Designing a nanobody against a Corynebacterium stress-response A/B barrel protein

The starting design is a nanobody (VHH) that sits against a largely helical surface of its target, a stress-response A/B barrel domain-containing protein from Corynebacterium. All structures and binding effects described here come from computation, not from measurement.

Target sequence: MIRHVLMIRWKDSFTDDIRSKWVDGLEKLEANIPGLLKLIHGHDILKTEKSWDHVIIADFTSTEAIAVYNTHPLHEAIKPYSLPNAEEIAYVDFELP

Starting design: EVQLLESGGGEVQPGGSLRLSCAASGSTSSLFGMSWYRQAPGKQREWVSTITDDGATAYAESVKGRFTISRDNAKNTLYLQMSSLRAEDTAVYYCARVDVGEDDDNLLEVYWGQGTLVTVKP

Predicted structure:
Amino acid sequence: MIRHVLMIRWKDSFTDDIRSKWVDGLEKLEANIPGLLKLIHGHDILKTEKSWDHVIIADFTSTEAIAVYNTHPLHEAIKPYSLPNAEEIAYVDFELP
Amino acid sequence: EVQLLESGGGEVQPGGSLRLSCAASGSTSSLFGMSWYRQAPGKQREWVSTITDDGATAYAESVKGRFTISRDNAKNTLYLQMSSLRAEDTAVYYCARVDVGEDDDNLLEVYWGQGTLVTVKP
């Protein structure tokens, strides 16, 4: 089992309206993508100089399931809200016991 | 059931342009968006571009600046304007649409077209 942790820093262009649409689509992924077992996300609450803005944590059955997720049309359907408005993205994928 | 039909593929010289179309038919609902994918011979299918119902767009880095996705909501048709075409753009191009499944409003399904071939001559 693989855990994917992704952090995002947003540009100022990531407005409340865009965030709402992105969140609505993001929260539909868990039930609809094969091999995606769990997806949680949240915005940062401390807002320090070192803080990022948002986190996604997703659990997958395998690395092949991550590849399916990364190209899945449902995942790609929400990219217009996130990709042009993301200043920086960082992620780690690691194996769970 | 949503049905998708691509058209507009063909042969073109390097640096040339083509416009692909994807006509959608069947029942429709609130949608996440419509996308173009492509698959070159012997390679995995890759994402090209997506446009949402409200007109937001995103592009794969390999096509950004050369391809433009658009849609005509009145005709329920998706377009891909391709310019500055290169040999590596040779592929079968597919459109895809995410929609609510027929049996369960909480489940989403992906609908694919049959594809249209684009060949950029060496």

Numbering is sequential along each chain and follows no antibody scheme. The binder's CDR2 loop gathers around target Pro80 and Tyr81, while CDR3 covers target Pro73 and Leu74 and reaches Lys28 and Asn32. Phe32 of CDR1 lies against target Gly25, Lys28, Leu74 and Ala77. The binder's framework also takes part, through Tyr37, Trp47 and Trp112. Each candidate makes replacements in the best design so far and is compared with it.

1. CDR2's Ala56 rests on target Pro80 and Tyr81, and CDR3's Val110 on target Pro73. What happens when both become aromatic, with p.Ala56Trp and p.Val110Tyr? Prediction: The pair greatly destabilizes the complex. No reliable pose emerges, so the new contacts are unknown. Crowding is plausible, but neither replacement can be singled out.

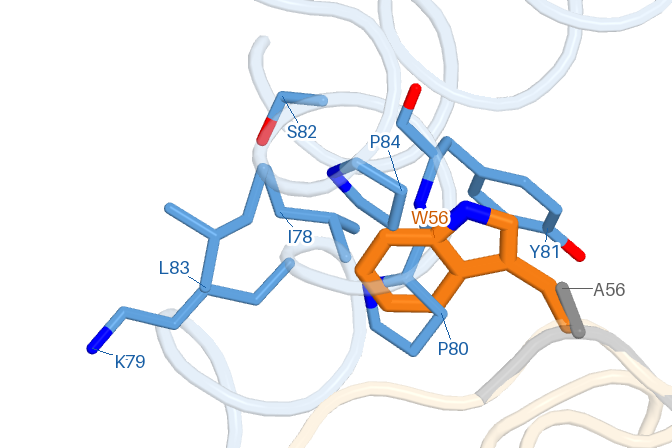
The p.Ala56Trp replacement laid onto the earlier pose, with the old side chain gray, the new one orange and target residues Ile78 through Pro84 blue. Only one of the repeated predictions is pictured each time, with dashes for its possible hydrogen bonds; only those that persist from model to model count as bonds in the text.

2. What does p.Ala56Ile do by putting a branched hydrocarbon where the binder's alanine meets target Pro80 and Tyr81? Prediction: Stability is about the same, and the starting design is retained. Ile56 touches the same partners, while binder Asp54 loses its packing against target Tyr81, and binder Ala58 parts from target Lys79. The extra carbons seem to find nothing new.

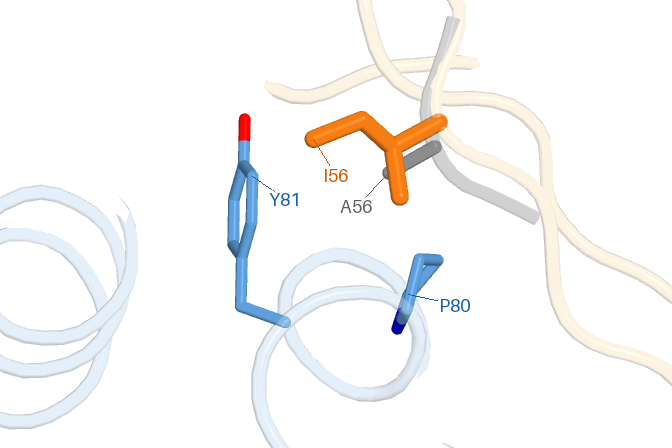
The p.Ala56Ile replacement beside target Pro80 and Tyr81.

3. Ala58 of CDR2 lies against target Lys79 and Pro80, whereas Asn106 of CDR3 only grazes target Asn32. How does p.Ala58Asp fare together with p.Asn106Ser? Prediction: The complex is strongly destabilized, and the binder cannot be placed with confidence. Position 58 is the closer contact and so the likelier cause, though this candidate cannot separate the two.

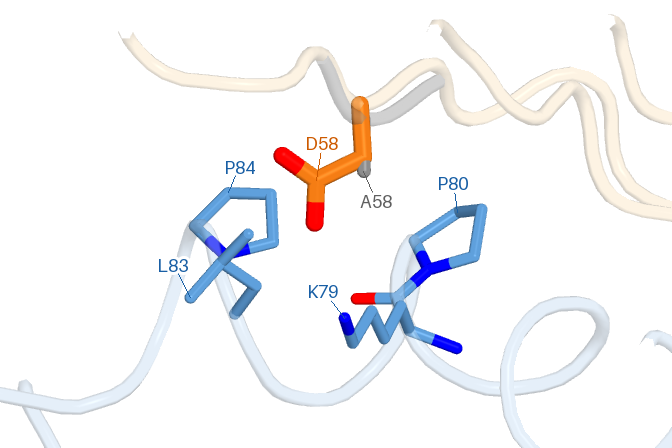
The p.Ala58Asp replacement laid onto the earlier pose, near target Lys79, Pro80, Leu83 and Pro84.

4. And what about p.Ala58Asp alone, which brings a negative charge to the site facing target Lys79 and Pro80? Prediction: It is enough to destabilize the complex greatly. The binder adopts a different pose, in which Asp58 forms a salt bridge with target Lys21. A carboxylate probably pays too much to shed its water against the proline, even with a lysine nearby.

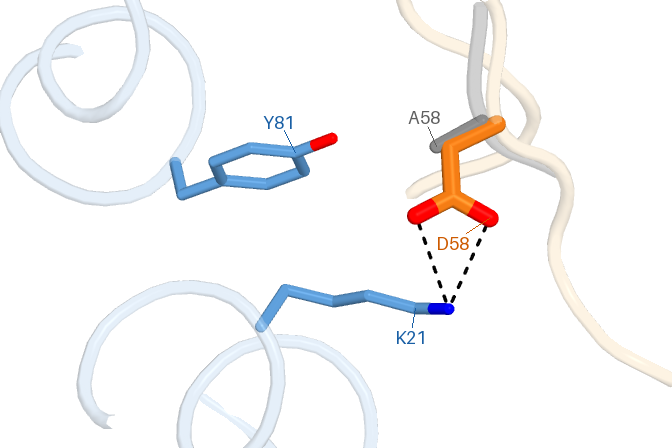
The p.Ala58Asp replacement with target Lys21 and Tyr81, the old binder laid onto the new pose.

5. Asp54 of CDR2 touches target Lys21 and Tyr81, making a salt bridge to the first and a hydrogen bond to the second. What follows from p.Asp54Phe? Prediction: Stability hardly changes, and the replacement is not kept. Phe54 leans on target Lys21 without those polar bonds, and binder Thr50 loses its hydrogen bond to the target's Glu76 backbone. Gains elsewhere may compensate: binder Leu31 meets target Asp24 and makes a backbone hydrogen bond with Tyr81, while binder Tyr37 bonds to target Glu76.

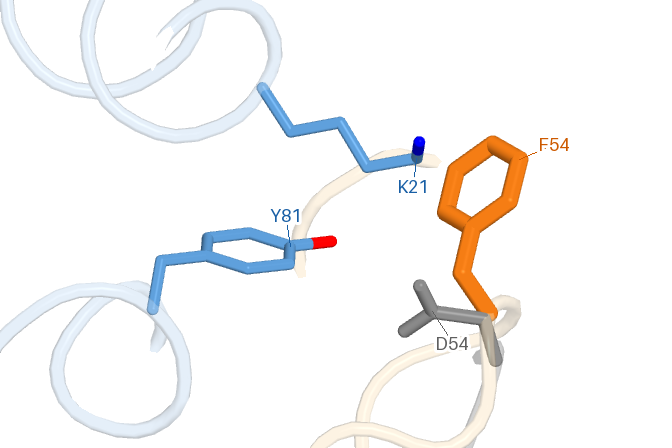
The p.Asp54Phe replacement beside target Lys21 and Tyr81.

6. How does the complex respond to p.Asp54Val, which trades the same bonds with target Lys21 and Tyr81 for a small, branched side chain? Prediction: This replacement destabilizes the complex. Val54 retains only packing against target Lys21. Unlike phenylalanine, it brings no gains elsewhere, which suggests that the aspartate's bonds matter unless something makes up for them.

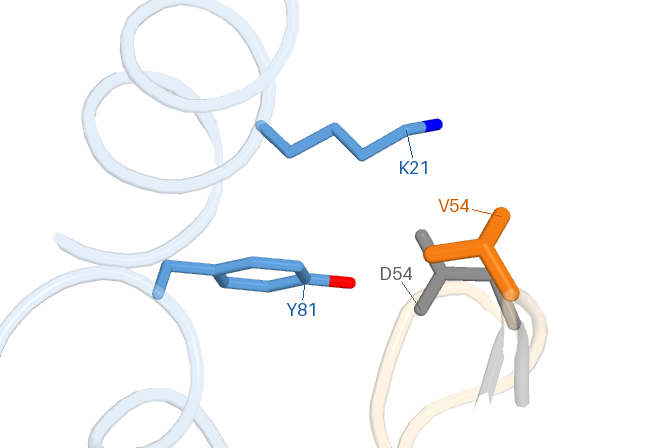
The p.Asp54Val replacement beside target Lys21 and Tyr81.

7. Thr57 of CDR2 just brushes target Pro80 and Pro84. What is the effect of the more hydrophobic p.Thr57Leu? Prediction: The complex is about as stable as before, so threonine stays. Leu57 makes the same glancing contacts, and probably buries too little surface for its hydrophobicity to count.

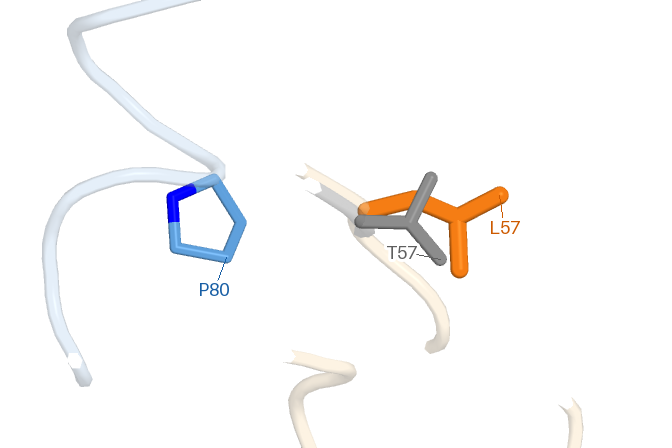
The p.Thr57Leu replacement near target Pro80.

8. Leu108 of CDR3 nestles among target Lys28, Asn32 and Leu74, with a backbone hydrogen bond to Asn32. What does p.Leu108Tyr do here? Prediction: It stabilizes the complex and is carried forward. Tyr108 keeps the same partners and the backbone bond, while binder Phe32 loses touch with target Lys28. The contacts alone do not explain the gain, although a broad ring may cover the lysine's hydrocarbon stem more fully.

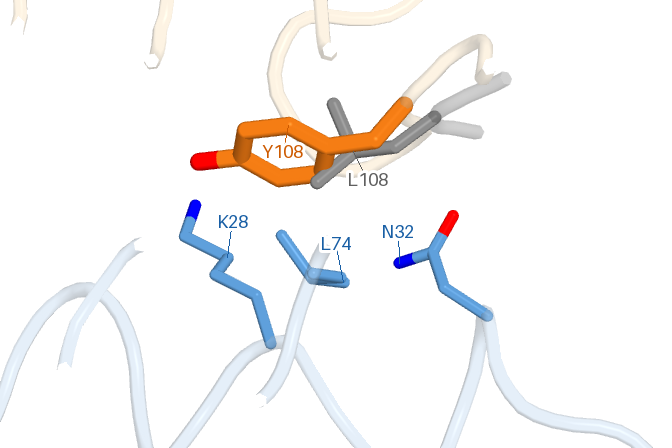
The p.Leu108Tyr replacement among target Lys28, Asn32 and Leu74.

9. In the best design so far, binder Ala56 touches target Tyr81. What comes of p.Ala56Tyr? Prediction: The complex is stabilized, and Tyr56 joins Tyr108 in the design. The new ring contacts target Ile18, Pro80 and Tyr81, although a hydrogen bond from binder Thr52 to target Tyr81 disappears. Tyrosine probably helps by extending the hydrophobic contact to Ile18, which isoleucine at this position does not reach.

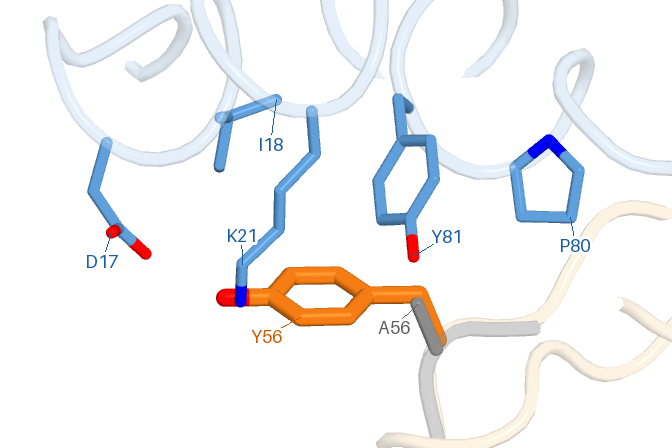
The p.Ala56Tyr replacement with target Asp17, Ile18, Lys21, Pro80 and Tyr81.

10. Binder Asn106 now makes a backbone hydrogen bond with target Asn32. What happens when p.Asn106Asp gives it a charge? Prediction: Stability is essentially unchanged, and asparagine is retained. Asp106 makes the same bond, as is reasonable for a similarly shaped residue in an interaction involving the main chain.

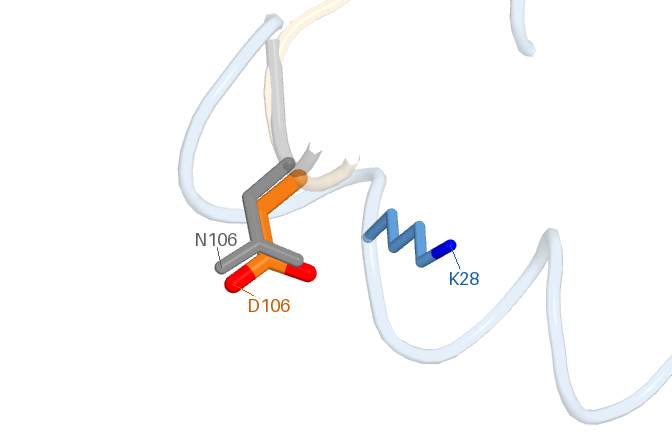
The p.Asn106Asp replacement near target Lys28.

11. Thr52 of CDR2 sits against target Pro80 and Tyr81. How does the long, flexible side chain of p.Thr52Met fare? Prediction: It sharply destabilizes the complex. Met52 keeps both partners and adds target Ala77, but binder Thr50 no longer packs against target Glu76. The longer chain may disturb a snug fit, so an added contact need not be a gain.

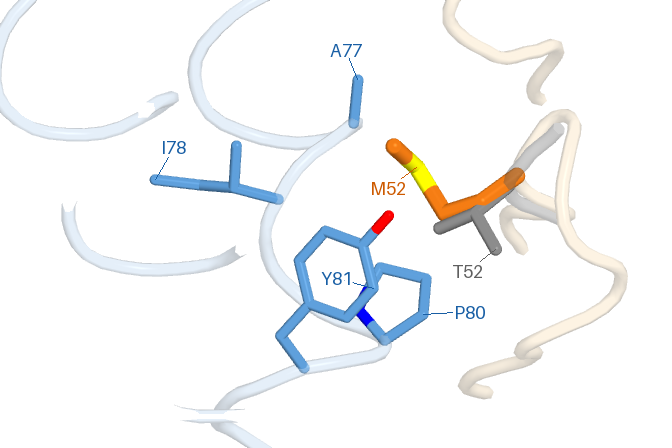
The p.Thr52Met replacement with target Ala77, Ile78, Pro80 and Tyr81.

12. What if the same threonine, facing target Pro80 and Tyr81, takes a branched alternative in p.Thr52Leu? Prediction: Again the complex is greatly destabilized. Leu52 also adds target Ala77, but binder Thr50 loses its packing with target Glu76 and Ala77, and binder Tyr56 leaves target Pro80. Both candidates suggest that bulk at position 52 displaces its neighbours.

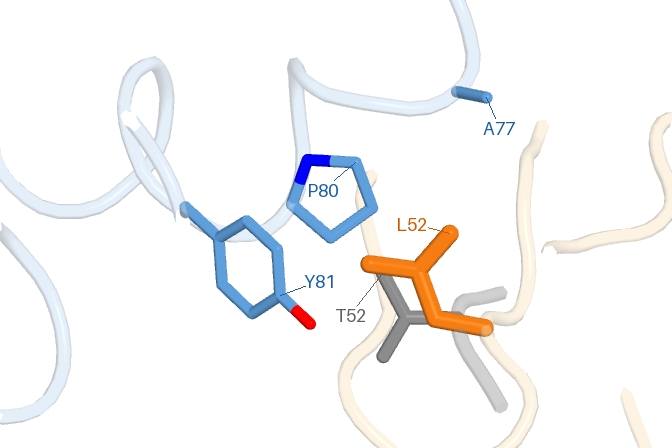
The p.Thr52Leu replacement with target Ala77, Pro80 and Tyr81.

13. In CDR3, Val98 covers target Pro73 and Leu74, and Tyr108 meets target Lys28, Asn32 and Leu74. What results from relocating the ring with p.Val98Tyr and p.Tyr108Thr? Prediction: Together they strongly destabilize the complex. Tyr98 touches target Pro73 and Ala77, while Thr108 keeps the backbone bond but packs only against target Leu74. Binder Tyr37 shifts its hydrogen bond from target Thr71 to Glu76. Crowding at 98 and lost coverage at 108 could both contribute.

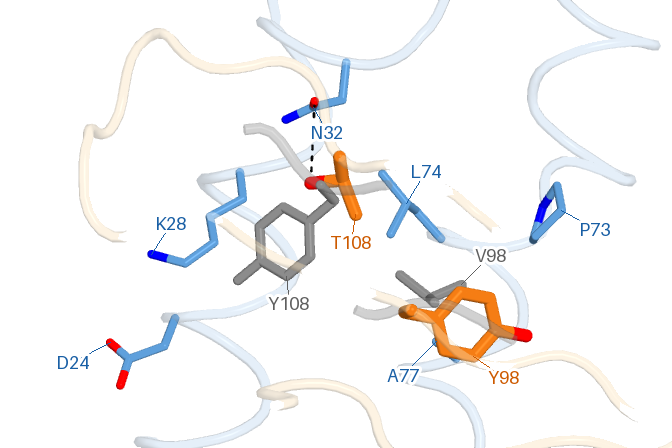
The p.Val98Tyr and p.Tyr108Thr replacements with target Lys28, Asn32, Pro73, Leu74 and Ala77.

14. Binder Ala58 now rests on target Pro80 and Pro84, and binder Val98 on target Pro73 and Leu74. What if one grows and the other shrinks, through p.Ala58Tyr and p.Val98Gly? Prediction: The combination severely destabilizes the complex and yields no dependable pose. Tyrosine may not fit against the prolines, and glycine removes a hydrophobic side chain, but their separate effects are unknown.

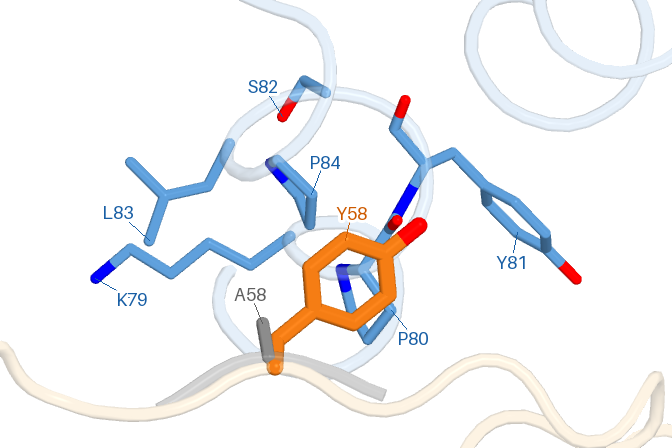
The p.Ala58Tyr replacement laid onto the earlier pose, beside target Lys79 through Pro84.

15. Leu107 of CDR3 only skims target Ala31 and Asn32. How does p.Leu107Ser combine with p.Ala58Phe, at the alanine facing target Pro80 and Pro84? Prediction: The complex is greatly destabilized. Phe58 spreads onto target Lys79 and Leu83, the very contacts that binder Trp47 loses, while Ser107 stays marginal. The ring appears to compete with the framework tryptophan, though a cost from serine cannot be excluded.

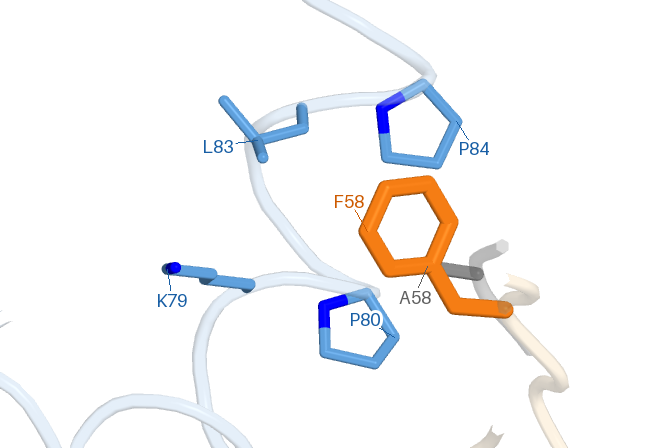
The p.Ala58Phe replacement with target Lys79, Pro80, Leu83 and Pro84.

16. In CDR1, Phe32 now lies against target Leu74, Ala77 and Ile78, and Gly33 scarcely reaches target Ala77. What do p.Phe32Tyr and p.Gly33Ala do by adding a hydroxyl and a methyl group? Prediction: They stabilize the complex, and both are carried forward. Tyr32 keeps the same partners, and Ala33 settles against target Ala77. The methyl may fill a small gap, but neither replacement is tested alone.

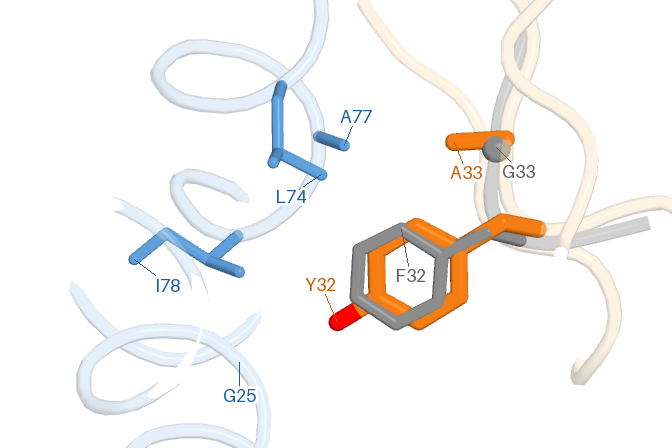
The p.Phe32Tyr and p.Gly33Ala replacements with target Gly25, Leu74, Ala77 and Ile78.

17. Thr50 of CDR2 touches target Glu76, Ala77 and Pro80 and hydrogen-bonds to the Glu76 backbone, while binder Ala58 meets target Lys79, Pro80 and Pro84. What follows from p.Thr50Tyr with p.Ala58Leu? Prediction: This pair strongly destabilizes the complex, leaving the pose uncertain. Either larger side chain might hold CDR2 away from the helix, and the threonine's bond is presumably lost.

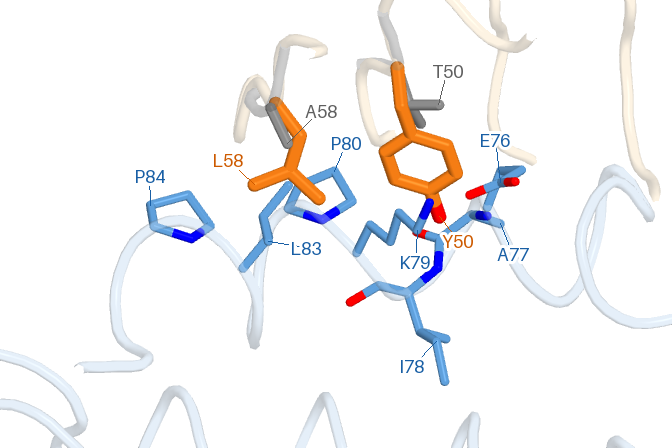
The p.Thr50Tyr and p.Ala58Leu replacements laid onto the earlier pose, near target Glu76 through Pro80, Leu83 and Pro84.

18. Binder Ala33 contacts target Ala77. What does a further increase in size, p.Ala33Tyr, bring? Prediction: It greatly destabilizes the complex. Tyr33 touches target Pro73 and Ala77 and hydrogen-bonds to the Pro73 backbone. However, binder Tyr32 loses target Ile78, and binder Tyr37 loses its bond and packing with target Thr71. The space seems to suit a methyl group, with a ring fitting only at its neighbours' expense.

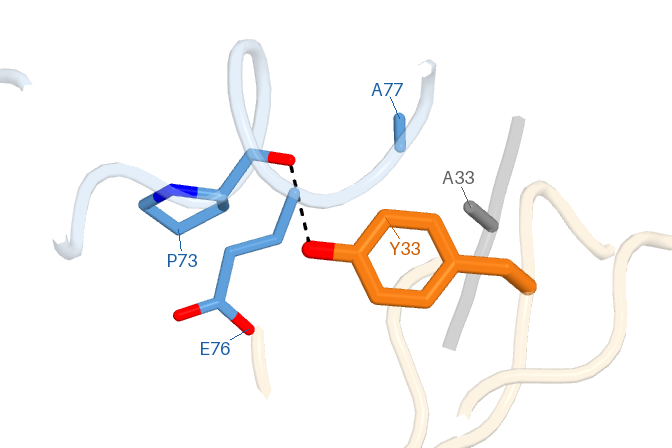
The p.Ala33Tyr replacement with target Pro73, Glu76 and Ala77.

19. Binder Tyr56 spans target Ile18, Pro80 and Tyr81, and Ala96 of CDR3 touches target Pro73. How do p.Tyr56Trp and p.Ala96Met fare? Prediction: The complex is strongly destabilized. Both positions keep their partners, and CDR3 gains contacts with target Ala31 and Leu74, but binder Tyr32 leaves target Leu74 and binder Tyr37 again loses target Thr71. Added bulk from either replacement may shift the binder.

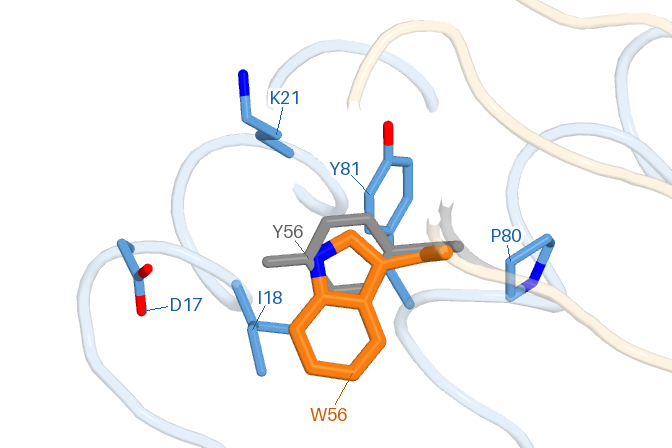
The p.Tyr56Trp replacement with target Asp17, Ile18, Lys21, Pro80 and Tyr81.

The best design overall is candidate 16, which carries p.Phe32Tyr, p.Gly33Ala, p.Ala56Tyr and p.Leu108Tyr. Together these are predicted to stabilize the complex greatly relative to the start, and the interface is modelled with confidence.

Final design: EVQLLESGGGEVQPGGSLRLSCAASGSTSSLYAMSWYRQAPGKQREWVSTITDDGYTAYAESVKGRFTISRDNAKNTLYLQMSSLRAEDTAVYYCARVDVGEDDDNLYEVYWGQGTLVTVKP

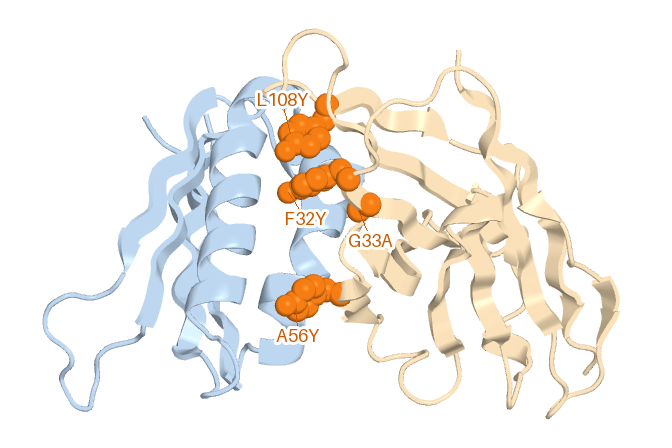
The whole final complex, with the target pale blue, the binder pale orange and the side chains that differ from the start as orange spheres.

Against this target, the predictions favor tyrosine at binder position 56, across target Ile18, Pro80 and Tyr81, and at 108, against target Lys28, Asn32 and Leu74. They also favor binder Tyr32 and Ala33 as a pair around target Ala77. Binder Asp54 suits target Lys21 and Tyr81, with phenylalanine an even trade and valine a loss. The replacements tried singly at 57 and 106 make little predicted difference.

Close to the target helix running from Pro73 to Pro84, the predictions favor compact binder residues: Ala33 and Thr52, and probably Thr50, Ala58, Ala96 and Val98, where bulky alternatives are tested only in pairs. They argue against aspartate at 58, a ring at 33 and longer chains at 52. They also disfavor new contacts that come at the expense of the framework, especially the hold of binder Tyr37 on the target's Thr71 backbone and of binder Trp47 on target Lys79 and Leu83.